# Editing a minibinder against a McrBC restriction component

The target was a component of the McrBC 5-methylcytosine restriction system from Pseudomonadota, possibly a single domain of it. Its site combined an exposed strand with neighbouring helices and loops.

Target sequence: MGSATESPRCFWRSCCAPNHDARAGQGISLLFAMNDLFEAYIAALARKALRGSNLTIHSQGGLRYCLMEEGDGGRQRFQTTPDILIKQNGRIQMVIDTKWKLIGRNPEDKKRGVSQSDVYQMMAYARLYQCPEVMLLYPHHVGLGADALDAGYGILGGDERLTIASVRLDLVEAEVAQRLSWLISKYIPTLHGEMV

Starting minibinder, 87 residues: MEEGEVRLNFFPYVDKKGNERVLVILITKDETIPKILGIEGEKGEKEVKLKYSVKKEKAEKFLKSITPEKVINFLGKLLSGKEINLD

Predicted starting complex, target first:
Amino acid sequence: MGSATESPRCFWRSCCAPNHDARAGQGISLLFAMNDLFEAYIAALARKALRGSNLTIHSQGGLRYCLMEEGDGGRQRFQTTPDILIKQNGRIQMVIDTKWKLIGRNPEDKKRGVSQSDVYQMMAYARLYQCPEVMLLYPHHVGLGADALDAGYGILGGDERLTIASVRLDLVEAEVAQRLSWLISKYIPTLHGEMV
Amino acid sequence: MEEGEVRLNFFPYVDKKGNERVLVILITKDETIPKILGIEGEKGEKEVKLKYSVKKEKAEKFLKSITPEKVINFLGKLLSGKEINLD
């Protein structure tokens, strides 16, 4: 007896191994962690949207550590794994973290319902990866308003920017990809049109 | 099933016209998917259920060779759709 109760919570990260469950005697059941699935969906569509550009997309890369122990040969601790890194000419230009959370539930909340821990994480990524642009990307819903969110902030104490954005998921994939291309490209200099 | 998880159940059936189809039921305990789609799940449950009907061949093709790309494409179609088709 195969069982959906035996499905891994993070099936998506083990994605090439089907977990078949015939519990109803006729059916198959698959279990996914939505935060992992959302991350993979955005990464795949962003990769399609940037095909042919001078930008490259790297999932679950970076792998830099936050801290180094003193007096012990410099052992590194607290490794990070940003969801998505965007590189141009070998330089990390943007870090994107996807968050499967509903934000903006209270229209009067100036923080838009974004948690401080998510903001702190992005401030850390901006510093650790020496990255001028960092983005928190959330699923869009009608409580955020008719138009998808794109709110920019300067990171105090540095020159980096944090963008809080949403993406509509109730659209065809081409439209989602267009949104991602627009969000990514608007803050990264083009090779052909810019003077240094 | 934990919050932040989604389950896809695939149930073969034969419709009233004799066509072989698969009922796909997406089940989740969180409210994110329904709010994205502007829909409500079934009343009286702590879980939200979304039901879709697909041709047997399409479901079998998906299940025979599950890859990250196939899962992404399938769920993208589910997320873009608002109708439940049970015929």

All structures and outcomes here were computed rather than measured, so experiments might show different effects on binding.

At the start, binder residues Gly4 to Phe10 paired backbone to backbone with target residues Ile28 to Met34. The binder's first helix lay against target Trp100 and Leu102, its second met target Leu30, and its third covered target Phe32, Leu37, Ala40 and Tyr41. Every edit was made to the binder, beginning from the running best.

## Step 1: Glu31 to Gln

Against the running best, Glu31 to Gln was predicted to leave binding about unchanged. This first-helix residue lost its salt bridge to target Arg105, and the binder shifted, picking up contacts with target Tyr41, Leu169 and Glu173. The bridge seemed dispensable, and the starting design stayed.

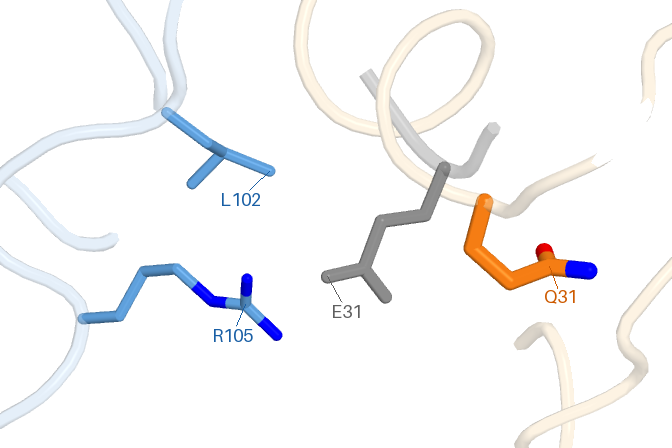
Glu31 to Gln beside target Leu102 and Arg105, with the old side chain gray, the new one orange and target residues blue. In every panel, a dashed line is a polar contact in that particular model; the discussion ignores those that don't recur across predictions.

## Step 2: Ser80 to Thr

The Ser80 to Thr variant looked neither better nor worse in the model and was not kept. Either small hydroxyl side chain only grazed target Asp170 from the third helix. Binder Glu31 again lost its salt bridge at no evident cost.

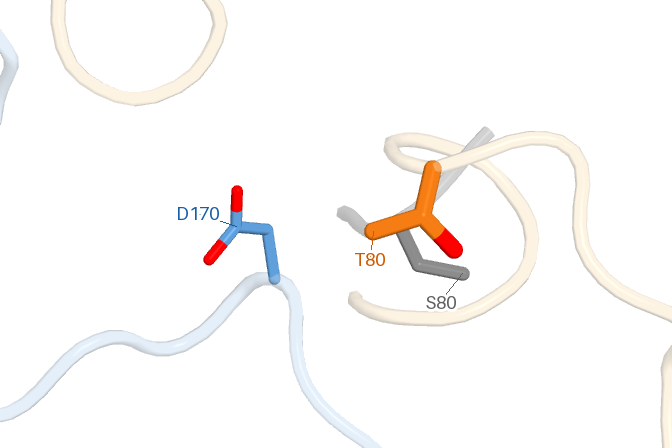
Ser80 to Thr near target Asp170, with the old binder laid onto the new pose.

## Step 3: Phe10 to Asn and Lys35 to Leu

With Phe10 to Asn and Lys35 to Leu, the complex was expected to form far less readily, and both were dropped. Binder Phe10 had rested on target Leu30 while pairing with the backbone of target Ile28, and binder Lys35 had leaned on target Leu102. The variant could not be placed reliably, so its contacts were unknown. Losing the aromatic ring was a plausible cause, but neither edit was tested alone.

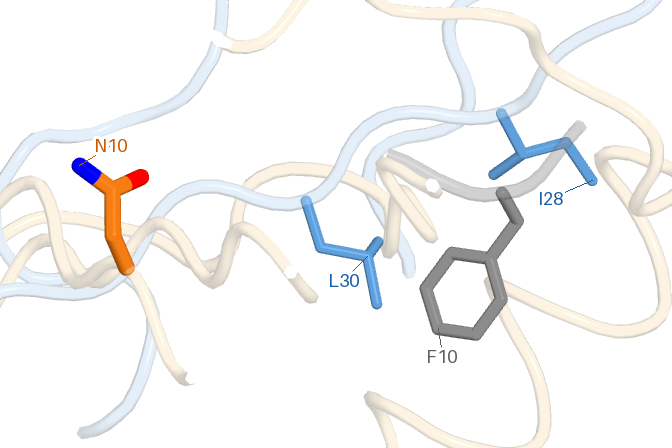
Phe10 to Asn near target Ile28 and Leu30, with the variant laid onto the earlier design's pose.

## Step 4: Gly4 to Asn and Glu31 to Lys

Gly4 to Asn with Glu31 to Lys was predicted to be affinity-preserving, and the running best stood. Binder Asn4 retained the hydrogen bond to target Met34, which needed only backbone atoms. Binder Lys31 lost the bridge to target Arg105 and found no steady partner, suggesting that even a reversed charge was tolerable there.

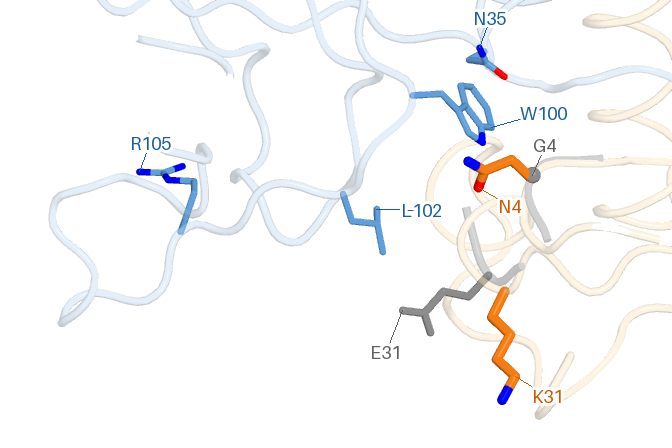
Gly4 to Asn and Glu31 to Lys, with target Asn35, Trp100, Leu102 and Arg105.

## Step 5: Phe10 to Ser and Pro12 to Gln

Phe10 to Ser with Pro12 to Gln made for a far worse predicted binder and was discarded. Binder Ser10 kept the backbone pairing with target Ile28 and added a hydrogen bond to it, but no longer covered target Leu30. Binder position 12 merely traded a faint touch on target Gln26 for one on Arg23. Probably the new polar bond could not replace hydrophobic burial, though removing the proline may also have mattered.

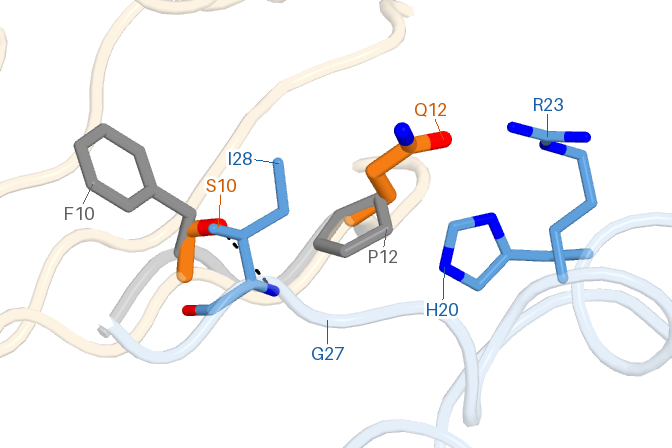
Phe10 to Ser and Pro12 to Gln near target His20, Arg23, Gly27 and Ile28, with the old binder laid onto the new pose.

## Step 6: Glu2 to Asp and Phe62 to Gln

Glu2 to Asp with Phe62 to Gln had essentially no effect on computed binding, and neither was retained. Binder position 2 had no lasting contact in either form, and second-helix Phe62 had only a glancing one with target Leu30 to lose. The pose moved, giving up some packing on target Trp100 and Leu102 while gaining some on target Leu37, His141 and Leu169, perhaps an even trade.

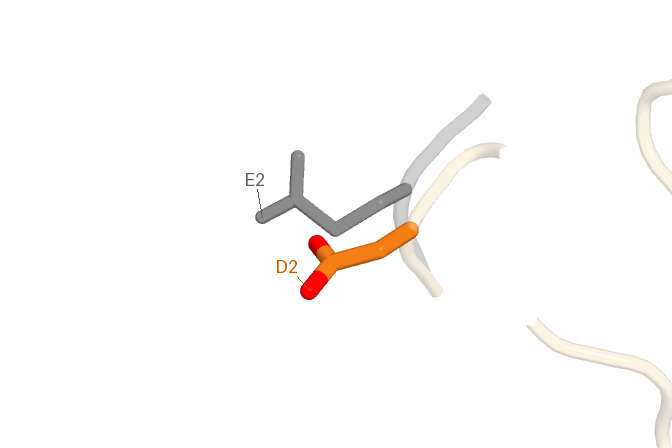
Glu2 to Asp, with the old binder laid onto the new pose and no target residue close enough to draw.

## Step 7: Glu5 to Pro

Glu5 to Pro was predicted to leave a far poorer binder and was rejected. Proline still sat against target Leu31, but binder Gly4 lost its backbone bond to target Met34, binder Met1 left target Leu31, and binder Glu31 lost its salt bridge. Proline's ring restricts the backbone, which likely disturbed this end of the strand pairing.

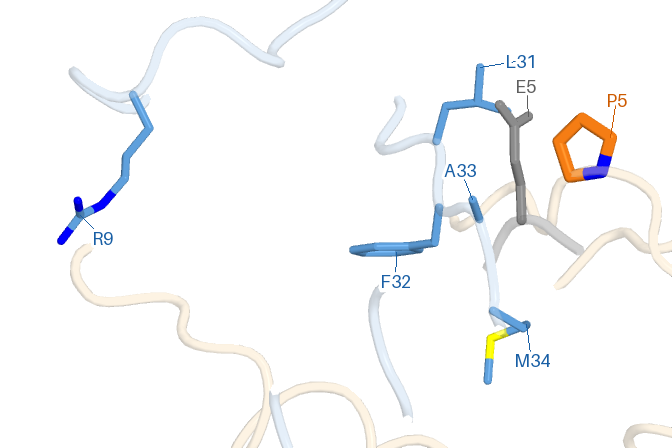
Glu5 to Pro, with target Arg9, Leu31, Phe32, Ala33 and Met34.

## Step 8: Leu63 to Asp and Glu69 to Gly

The variant with Leu63 to Asp and Glu69 to Gly looked like a worse binder in the model and was set aside. Binder Leu63 had pressed on target Leu30, whereas Asp63 only brushed target Ile28. The pose shifted, and binder Ile66 left Leu30 too. Binder Glu69 had lacked a steady contact, and Gly69 just skimmed target Tyr41 and Glu173. A charge beside a hydrophobic patch or a helix-loosening glycine could each have been responsible.

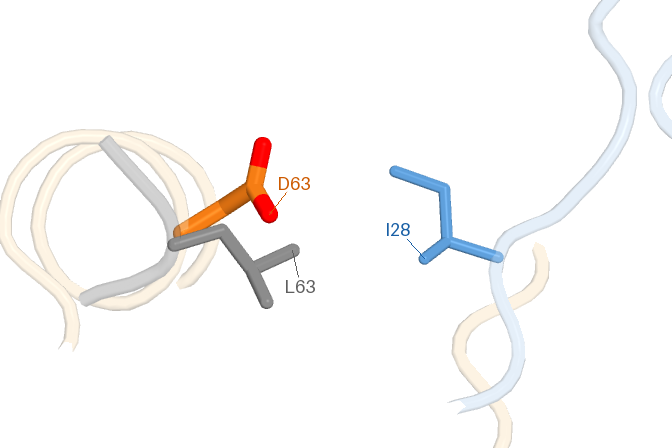
Leu63 to Asp near target Ile28, with the old binder laid onto the new pose.

## Step 9: Lys55 to Asp

After Lys55 to Asp, the complex was expected to form more readily, and this became the running best. Neither side chain engaged the target from this spot in the third strand. Elsewhere, binder Ile66 gained packing on target Phe11 and Trp12, and binder Pro68 on target Phe11. The effect seemed indirect, and the contacts did not reveal how the charge reversal produced it.

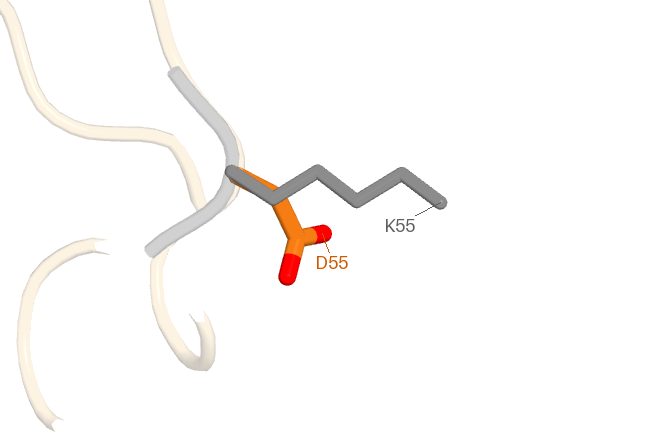
Lys55 to Asp, with the old binder laid onto the new pose and no target residue near enough to show.

## Step 10: Ile72 to Leu

Ile72 to Leu was predicted to be affinity-lowering, so isoleucine stayed. Both isomers sat on target Leu37 and Tyr41 from the third helix. Other contacts rearranged: binder Phe11 left target Ala17 and Pro18, and binder Ile66 left target Phe11, despite gains on target Trp12 and Phe32. Side-chain shape here apparently affected how the whole binder settled.

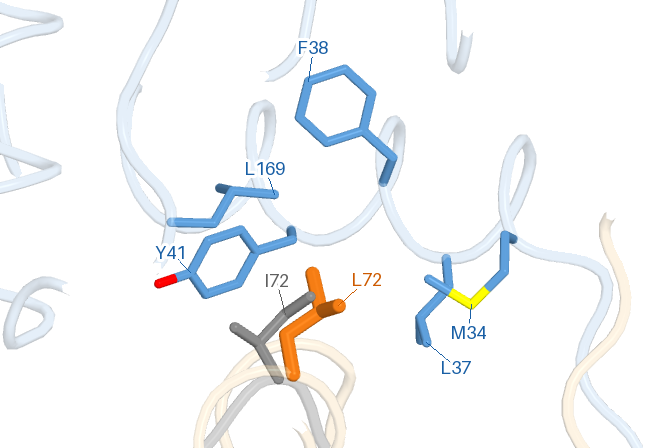
Ile72 to Leu among target Met34, Leu37, Phe38, Tyr41 and Leu169.

## Step 11: Pro12 to Phe

Pro12 to Phe made for a roughly unchanged binder in the prediction and was not adopted. A backbone hydrogen bond to target Gly25 gave way to light contact with target Gly25 and Ile28. The ring presumably found little to bury against at this end of the strand.

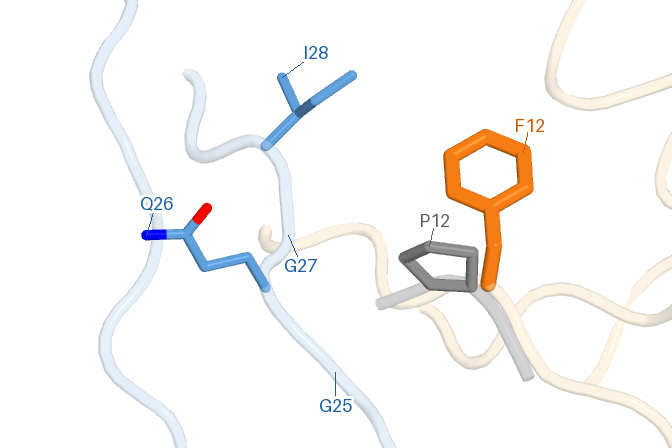
Pro12 to Phe beside target Gly25, Gln26, Gly27 and Ile28.

## Step 12: Lys17 to Glu and Ile36 to Val

Lys17 to Glu with Ile36 to Val improved predicted binding, and both were carried forward. Binder loop position 17 had no steady target contact before or after. In the first helix, Val36 met target Trp100, Pro139 and Leu169, just as isoleucine had. A better fit or the altered surface charge might have helped, but the contacts did not explain the gain or separate the edits.

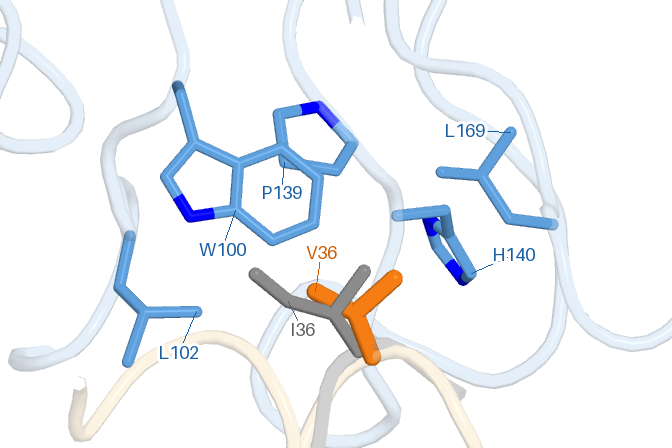
Ile36 to Val, with target Trp100, Leu102, Pro139, His140 and Leu169.

## Step 13: Phe11 to Tyr and Phe62 to Tyr

Phe11 to Tyr with Phe62 to Tyr was predicted to leave a poorer binder, so both were dropped. Binder Phe11 had lain on target Ala17 and Gly27. Its replacement reached target Ala17, Pro18 and Ala24 and hydrogen bonded to the Pro18 backbone, while binder position 62 lost its faint touch on target Leu30. Stripping water from either new hydroxyl may have been costly, but the contacts offered no clear cause.

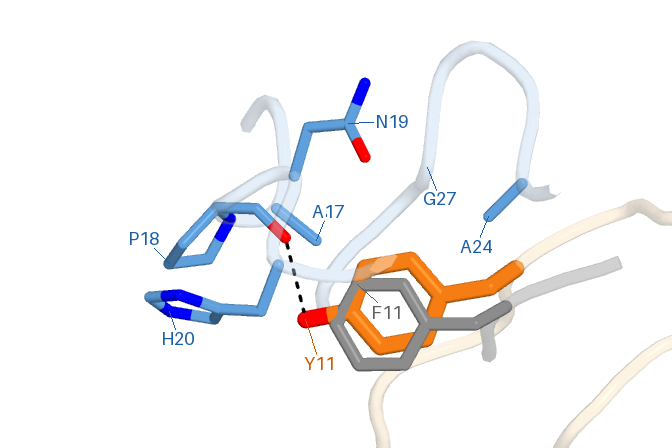
Phe11 to Tyr, with target Ala17, Pro18, Asn19, His20, Ala24 and Gly27.

## Step 14: Ser80 to Arg

The Ser80 to Arg variant looked like a better binder in the model and became the running best. Serine had no steady contact in this design, while arginine just reached target Asp170. Binder Val6 also gained packing on target Phe32, and binder Glu31 on target Leu102. Charge attraction, which threonine could not offer, was a reasonable explanation, although no salt bridge to Asp170 appeared.

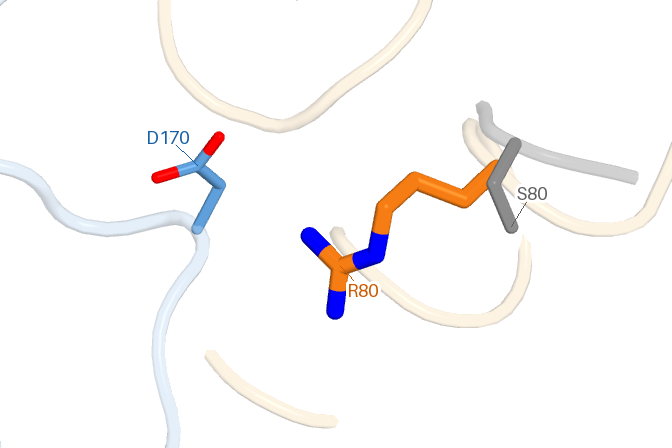
Ser80 to Arg near target Asp170.

## Step 15: Leu23 to Glu and Ile72 to Tyr

With Leu23 to Glu and Ile72 to Tyr, the complex was expected to form far less readily, and the pair was rejected. Binder Tyr72 added target Met34 and Leu169 to the position's existing partners, but binder Ile66 came off target Phe11 and Leu30. Position 23, in the binder's second strand, engaged the target in neither form. The bulky ring may have unseated nearby packing, or the glutamate may have destabilized the binder's fold.

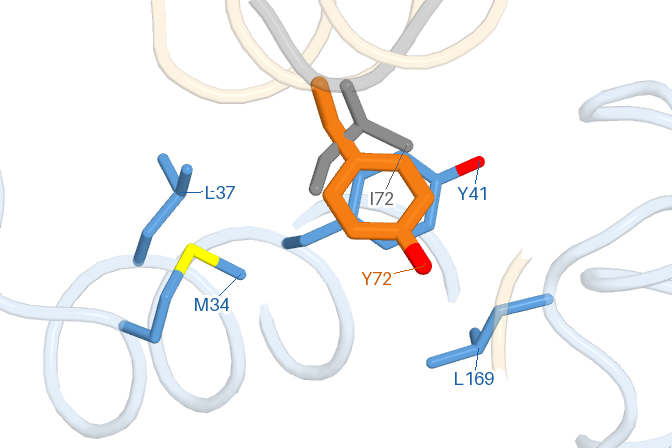
Ile72 to Tyr among target Met34, Leu37, Tyr41 and Leu169.

## Step 16: Phe11 to Ile and Arg80 to Lys

Phe11 to Ile with Arg80 to Lys was computed to be affinity-preserving, leaving the running best in place. Binder position 11 moved from target Ala17 and Gly27 to Asn19. Binder Lys80 kept both the positive charge and the slight contact with target Asp170, consistent with charge being what mattered there.

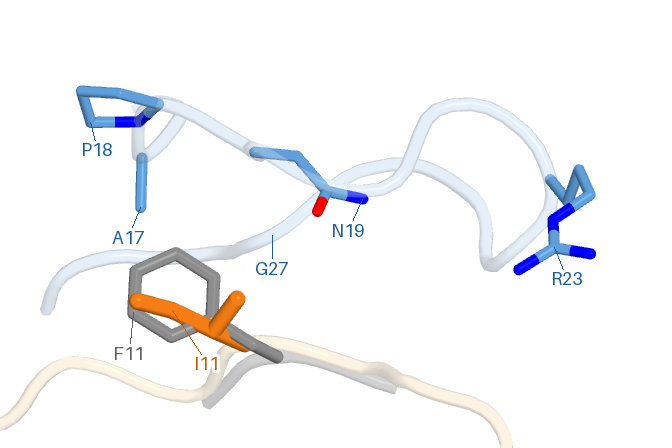
Phe11 to Ile, with target Ala17, Pro18, Asn19, Arg23 and Gly27.

## Step 17: Leu63 to Glu

Leu63 to Glu made for a worse predicted binder and was not kept. Like aspartate earlier, glutamate gave up target Leu30 and only grazed target Ile28. Because this edit came alone, it was firmer evidence that this second-helix position preferred a hydrophobic side chain.

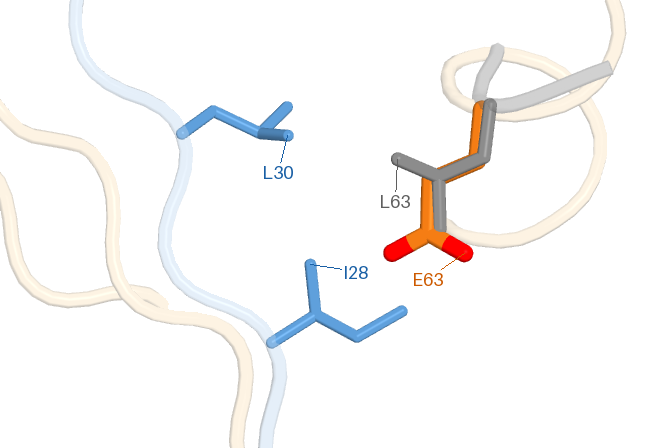
Leu63 to Glu near target Ile28 and Leu30.

## Step 18: Glu5 to Phe

Glu5 to Phe had no appreciable effect on modelled binding, so glutamate remained. The ring kept the contact with target Leu31 and added target Ala33, with the backbone pairing intact. Set beside the proline result, this suggested that strand geometry mattered more here than side-chain chemistry.

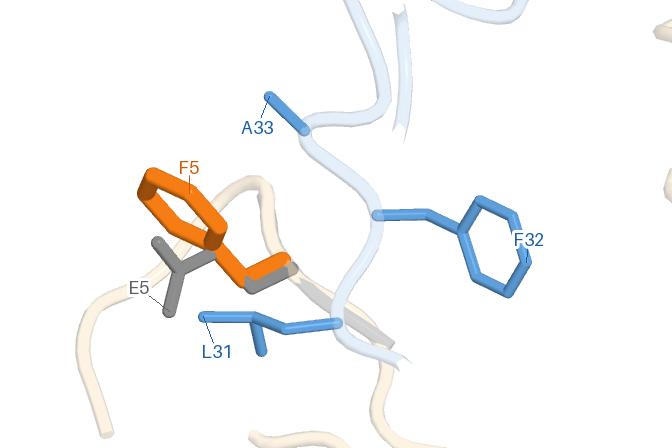
Glu5 to Phe beside target Leu31, Phe32 and Ala33.

## The final design and what the target wants

The overall best came from step 14 and carried Lys17 to Glu, Ile36 to Val, Lys55 to Asp and Ser80 to Arg. It was predicted to bind far better than the start, with a confidently modelled interface.

Final sequence: MEEGEVRLNFFPYVDKEGNERVLVILITKDETIPKVLGIEGEKGEKEVKLKYSVDKEKAEKFLKSITPEKVINFLGKLLRGKEINLD

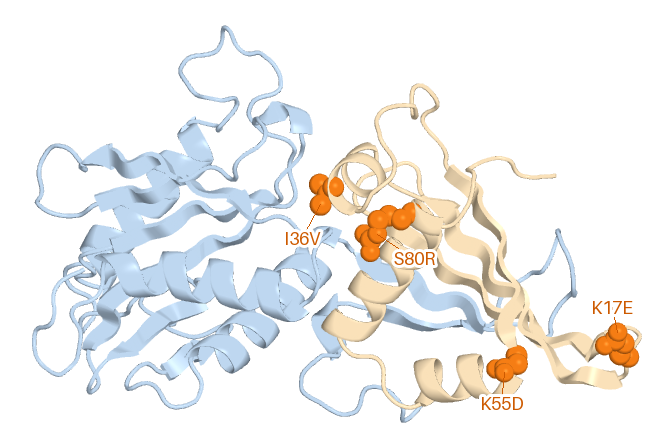
The whole final complex, with the target pale blue, the binder pale orange and side chains that differ from the start as orange spheres.

The predictions favored an unbroken backbone pairing of binder Gly4, Val6, Leu8 and Phe10 with target Met34, Phe32, Leu30 and Ile28, surrounded by hydrophobic packing. That meant aromatic Phe10 and aliphatic Leu63 over target Leu30, Ile66 and Pro68 against target Phe11, beta-branched Ile72 on target Leu37 and Tyr41, and a compact Val36 by target Trp100, Pro139 and Leu169. At the rim they favored a positive binder residue 80 near target Asp170. Away from the interface they favored binder Asp55, and Glu17 at least in combination with Val36.

They disfavored proline at binder position 5, acidic residues at 63 and even leucine at 72. Polar residues at 10 and tyrosine at 11, 62 or 72 also fared poorly, as did Glu23, though only within paired edits. The salt bridge from binder Glu31 appeared optional, and extra contacts alone were no guarantee of better predicted binding.